Client: The target is a DUF3219 family protein from Bacillaceae: MISVIELNDYKLNITNFKEGTADNGKKKISFDFKVRSGEYNGVTTLLYEMTFYVRIPEKEEAFNATIFNYSTSFTNLYEENAIGDFHLELIQVY

The starting design is a 63-residue minibinder: QTWLIWNPDGVIVRFEEDPEDVLDYTYPSIKELLKDPDIFSEEERKHILRKSDLFQRLDERNQ

In silico complex, binder last:
């Protein structure tokens, strides 16, 4: 079970990791992660890059990928210790 | 729980009470979603606007 991924050296603790291959042979991955309010600015700044050097240490894999699908939730946005839910799907680029 | 979803075909607002009770509203882009005055309360709209910047960048990257 894959539980850690790195995007541009930013470490994310992930769940629900899935891996596949697009019709053109490019690798696709998807995963979920949670972000505490104190980490939100760092994660948002990372995601604005839209394309990342991806490392999956547990698989000893690395490749470049860009955002193909992105989801974020917004519930209880006024709570001090709110946790944001994120879903990200990345597709490999050359 | 309410989700804002970006993909290459457009943007989805998803209202999900549980896995079997999901209601989606689909727009061609984040710009079209932001034009809809009725989808969110005024308070929700403030939060959507703050989250919309990445969606706008993603729309611009594709085209």
């Amino acid at each position: 079970m894959i539980s850690v991924i790195e995007l541009n050296d930013y470490k994310l603790n992930i769940t629900n990791f899935k891996e596949g291959t697009a019709d053109n042979g490019k690798k696709k991955i998807s995963f979920d992660f949670k972000v505490r309010s104190g980490e939100y600015n760092g994660v948002t700044t990372l995601l604005y890059e839209m394309t990342f050097y991806v490392r999956i240490p547990e698989k000893e894999e690395a490749f470049n990928a860009t955002i193909f699908n992105y989801s974020t939730s917004f519930t209880n946005l006024y709570e001090e210790n709110a946790i944001g839910d994120f879903h990200l799907e990345l597709i490999q680029v050359y | 729980q309410t989700w804002l979803i970006w993909n290459p075909d457009g943007v989805i607002v998803r209202f999900e009470e549980d896995p079997e009770d999901v209601l989606d509203y689909t727009y061609p882009s984040i710009k079209e979603l932001l034009k809809d005055p009725d989808i969110f309360s005024e308070e929700e709209r403030k939060h959507i606007l703050r989250k919309s910047d990445l969606f706008q960048r993603l729309d611009e990257r594709n085209q």

How does it sit?

Consultant: Its first strand pairs with the target's backbone at Y70, T72 and F74. Its second helix lays L54, F55 and L58 on a largely hydrophobic patch formed by target L47, Y48, M50, I67 and Y70. All structures and effects on binding here are computed predictions, not measurements. Each variant is compared with the reference, the best design so far.

Client: What about E44→D + L54→F? Binder E44 has no stable contact, while L54 touches target L47, Y48 and Y70.

Consultant: The variant ranks lower. D44 reaches target F74 and F54 adds target M50, but binder K51 loses its contact with F74. Neither substitution can be blamed individually.

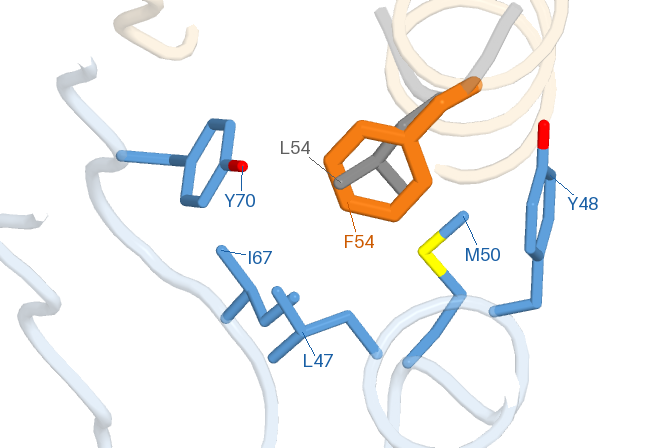
L54→F by target L47, Y48, M50, I67 and Y70, with the old side chain gray, the new orange and the target blue. These views use one predicted model apiece and draw its polar contacts as dashes; the text goes by what most predictions agree on, which may be fewer bonds.

Client: And E43→D + L58→I? Binder E43 makes no lasting contact, and L58 rests against target M50, I67 and Y70.

Consultant: Predicted affinity decreases sharply, and the binder cannot be placed reliably. Isoleucine branches near the backbone and may fit this helical site poorly, though its effect is not isolated.

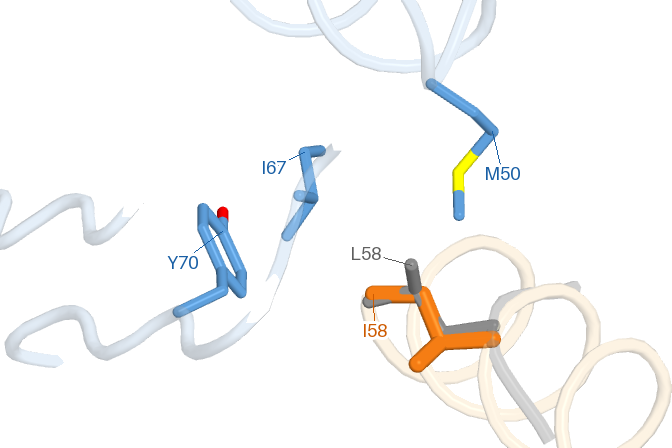
L58→I by target M50, I67 and Y70.

Client: Q1→R + R61→K? Binder Q1 hydrogen-bonds to target S73 and D85. Binder R61 touches target M50 and bonds to T66 and the I67 backbone.

Consultant: The predicted effect is strongly negative. R1 forms a salt bridge with target D85, while K61 touches target Y48 and M50 without either hydrogen bond. Losing those bonds may outweigh the new charge pair.

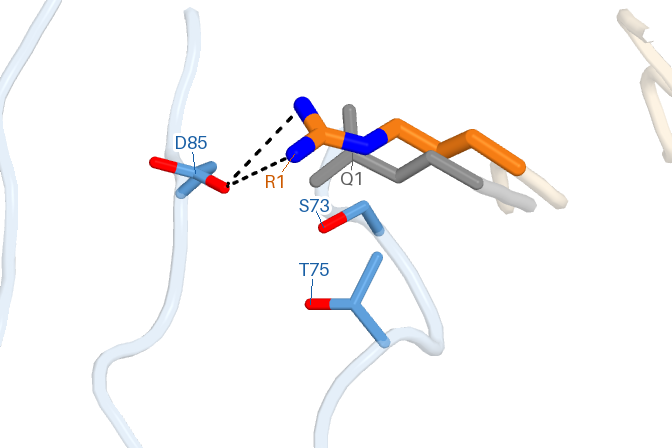
Q1→R by target S73, T75 and D85.

Client: What does E44→M do, where the binder's glutamate has no regular partner?

Consultant: It ranks higher and becomes the reference. M44 lies against target F74, as binder L4 now does too. A flexible, nonpolar side chain probably helps cover that ring.

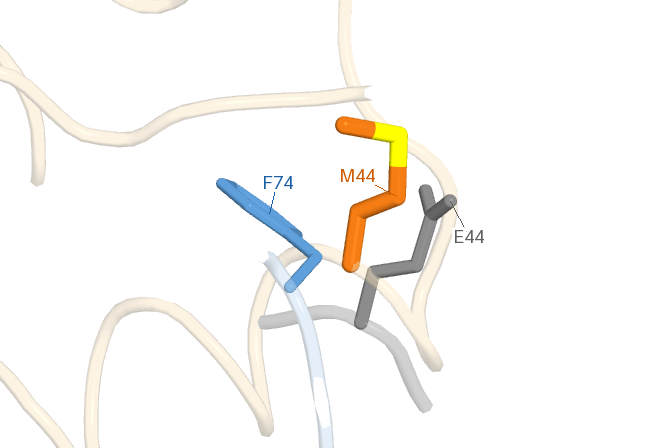
E44→M by target F74.

Client: N7→G? Binder N7, in the first strand, only grazes target F68 and N69.

Consultant: It underperforms badly in silico. Glycine grazes the same residues, so direct contacts explain little. Its flexibility may destabilize the pairing strand.

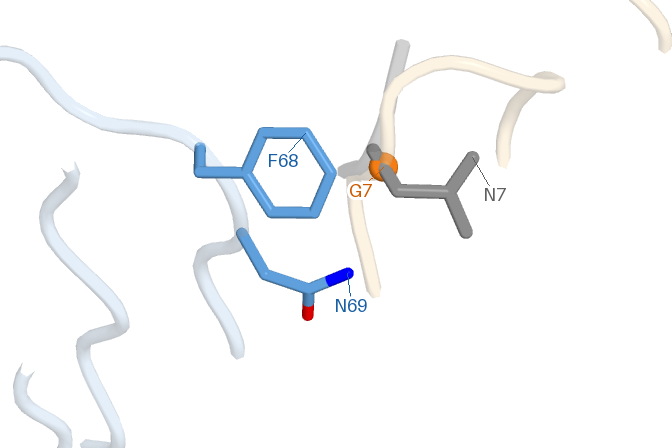
N7→G by target F68 and N69.

Client: L4→N? Binder L4 pairs with the backbone of target T72 and touches F74.

Consultant: This ranks far lower, with no dependable binding geometry. Asparagine is polar and less suited to strands, so it may undermine both the local packing and the backbone pairing.

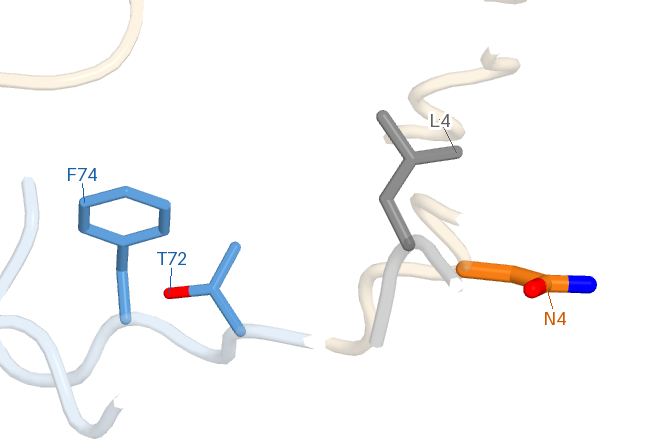
L4→N by target T72 and F74.

Client: How about W3→R? Binder W3 lies across target S71, T72, S73 and D85.

Consultant: It is computed to be very unfavorable. R3 hydrogen-bonds to target S71 and touches T72, but leaves S73 and forms no salt bridge with D85. Binder Q1 also loses its bond to D85. This surface seems to prefer a broad ring.

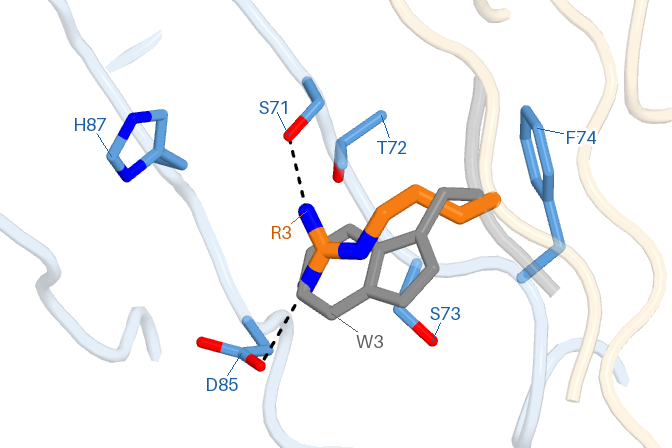
W3→R by target S71, T72, S73 and D85.

Client: L58→V + R61→L? Both binder residues meet target M50 and I67, and R61 also bonds to T66.

Consultant: Predicted affinity decreases steeply, and the binder's placement becomes uncertain. Valine has less reach and leucine's side chain cannot hydrogen-bond, so either could loosen this end of the helix.

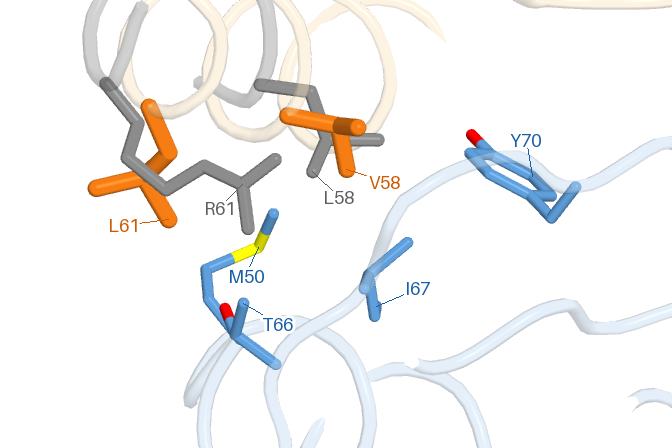
L58→V + R61→L by target M50, T66, I67 and Y70.

Client: D53→P? Binder D53, in the second helix, touches and hydrogen-bonds to target Y48.

Consultant: The ranking is about the same, so the reference stays. Proline keeps the contact without the bond, suggesting that this bond contributes little.

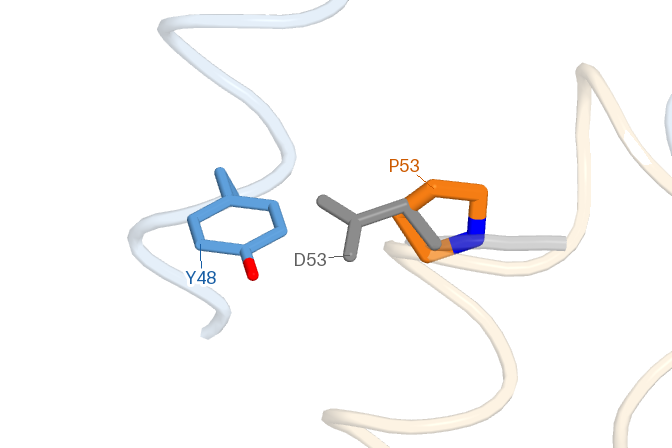
D53→P by target Y48.

Client: T2→S? Binder T2 leans on target F74 and pairs with its backbone.

Consultant: The predicted effect is roughly neutral, and T2 stays. Serine preserves both interactions, so threonine's extra methyl group appears dispensable.

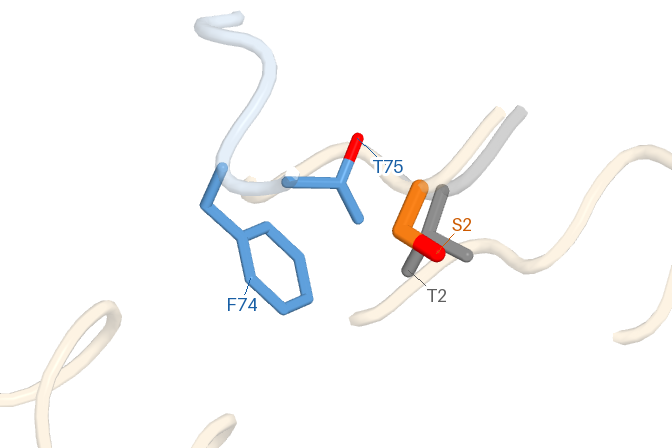
T2→S by target F74 and T75.

Client: What of W3→L + R50→I? Binder W3 covers target S71 through S73 and D85, and binder R50 touches target Y78.

Consultant: The pair underperforms in silico. I50 still meets target Y78, but L3 retains only S73, and binder Q1 loses its hold on S73 and D85. Losing the ring is a plausible cause, though not an isolated one.

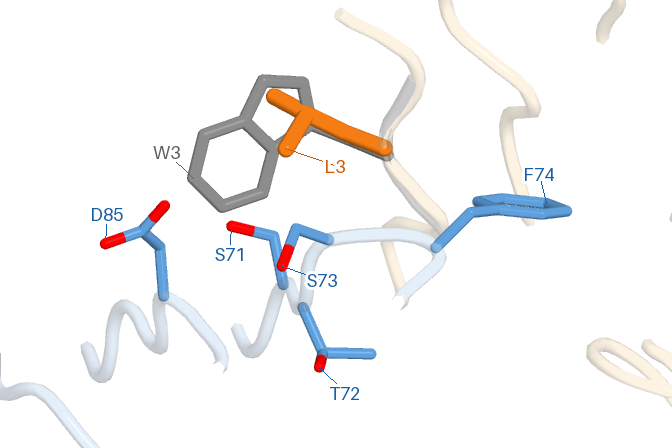
W3→L by target S71, T72, S73 and D85.

Client: And W3→Y, over that same stretch of target?

Consultant: Predicted affinity is essentially unchanged, and W3 stays. Tyrosine also touches only target S73, yet binder Q1 keeps its contacts. An aromatic ring may matter partly by supporting that neighbor.

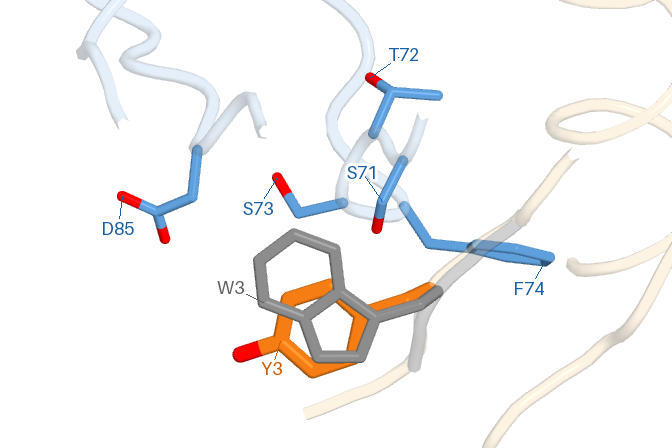
W3→Y by target S71, T72, S73 and D85.

Client: D36→S + L54→F? Binder D36 sits in a loop without stable target contact, and L54 meets target L47, Y48 and Y70.

Consultant: The predicted effect is positive, and both join M44 in the reference. F54 adds target M50 and a backbone hydrogen bond with Y48, while S36 finds no partner. The ring may fill the patch better, but it also appears in the lower-ranking pair with E44→D, so any benefit may depend on context.

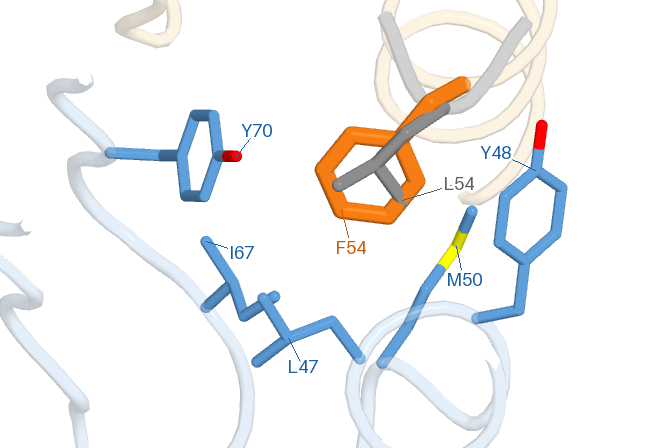
L54→F by target L47, Y48, M50, I67 and Y70.

Client: I30→F? Binder I30, in the first helix, does not consistently touch the target.

Consultant: It ranks about level and is not kept. F30 does not engage the target either, which probably explains the indifference.

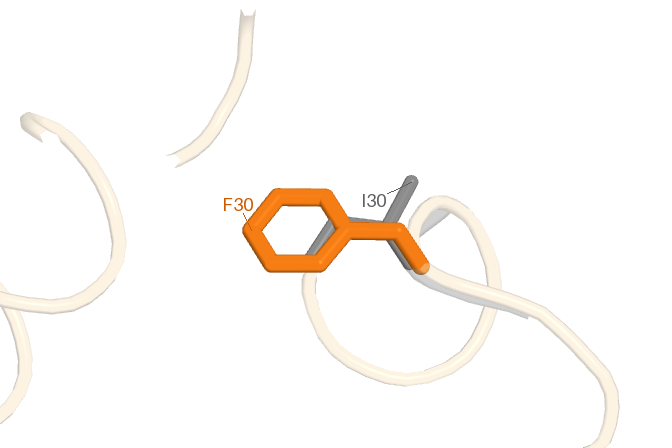
I30→F, with no target residue close enough to draw.

Client: M44→D? Binder M44 rests against target F74.

Consultant: It outperforms the reference in silico and replaces it. D44 still touches target F74, while binder H47 gains target T75 and N76, and binder I5 gains target S71. Methionine's nonpolar character is apparently unnecessary here, and the gain may come from the surrounding interface settling differently.

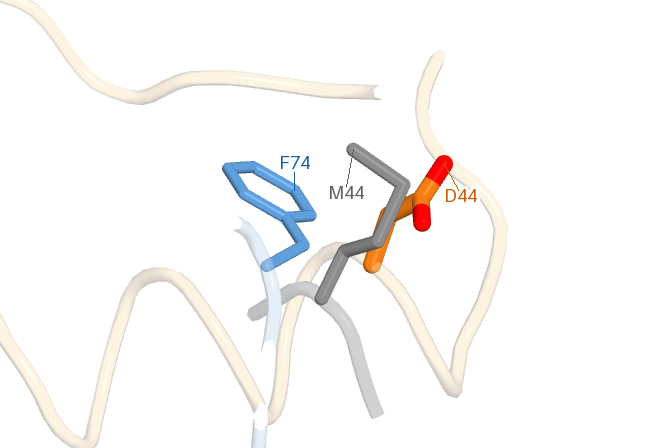
M44→D by target F74.

Client: W6→Y + R50→A? Binder W6 touches target F68 and pairs with the Y70 backbone. Binder R50 now meets target N76.

Consultant: The variant ranks much lower. Y6 keeps the backbone pairing but loses target F68, and A50 has no lasting contact. Either loss could be responsible.

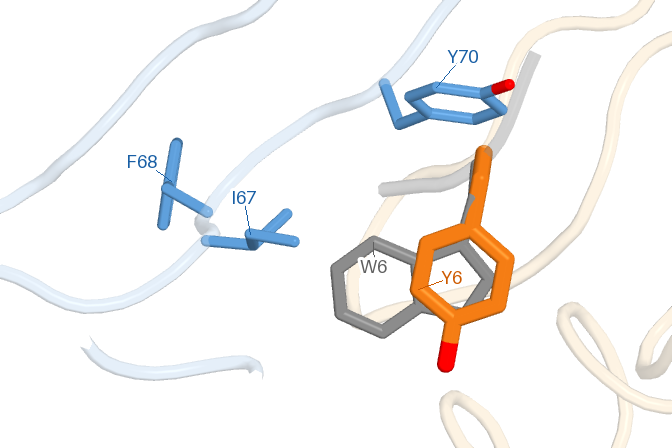
W6→Y by target I67, F68 and Y70.

Client: Q1→Y? Binder Q1 touches target S73 and hydrogen-bonds to D85.

Consultant: It is computed to be unfavorable. Tyrosine touches and hydrogen-bonds to both target residues, so the contacts do not explain the decline.

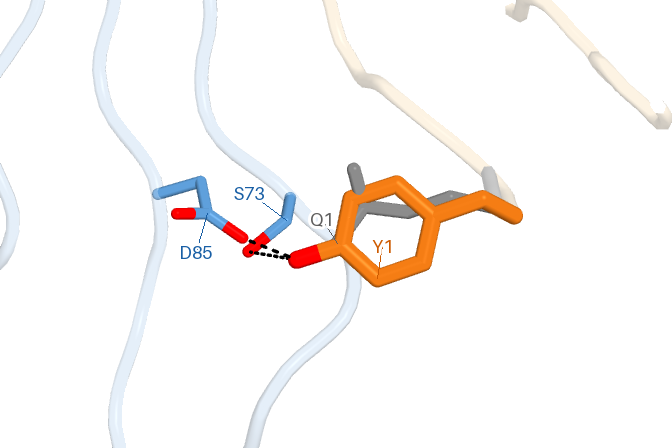
Q1→Y by target S73 and D85.

Client: Which design is best overall?

Consultant: The one carrying D36→S + E44→D + L54→F, which ranks far higher than the start and has a confidently predicted interface: QTWLIWNPDGVIVRFEEDPEDVLDYTYPSIKELLKSPDIFSEEDRKHILRKSDFFQRLDERNQ

Only D36→S separates it from the first variant, which ranks below the start. That loop substitution therefore matters in this background, although no direct target contact explains why.

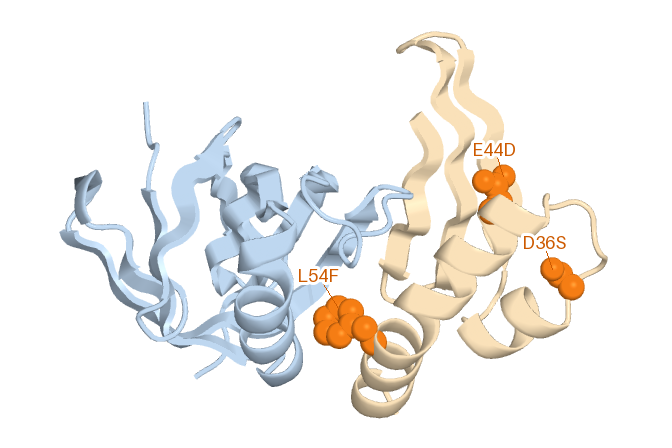
The final complex, with the target pale blue, the binder pale orange and the side chains of D36→S + E44→D + L54→F as orange spheres.

Client: So what does this target want from a binder?

Consultant: The predictions favor a strand paired with target Y70, T72 and F74. Along it, they prefer glutamine at binder position 1, threonine or serine at 2, an aromatic ring at 3, leucine at 4 and probably tryptophan at 6, against target F68.

On the helix, they favor phenylalanine at 54 and leucine at 58 over the patch around target M50, with arginine at 61 bonding to target T66 and I67, although that evidence comes from paired substitutions. Aspartate at binder 44, beside target F74, is favored when S36 and F54 accompany it.

They argue against tyrosine at binder position 1, arginine at 3, asparagine at 4 and glycine at 7, and more tentatively against isoleucine or valine at 58 and replacing R61.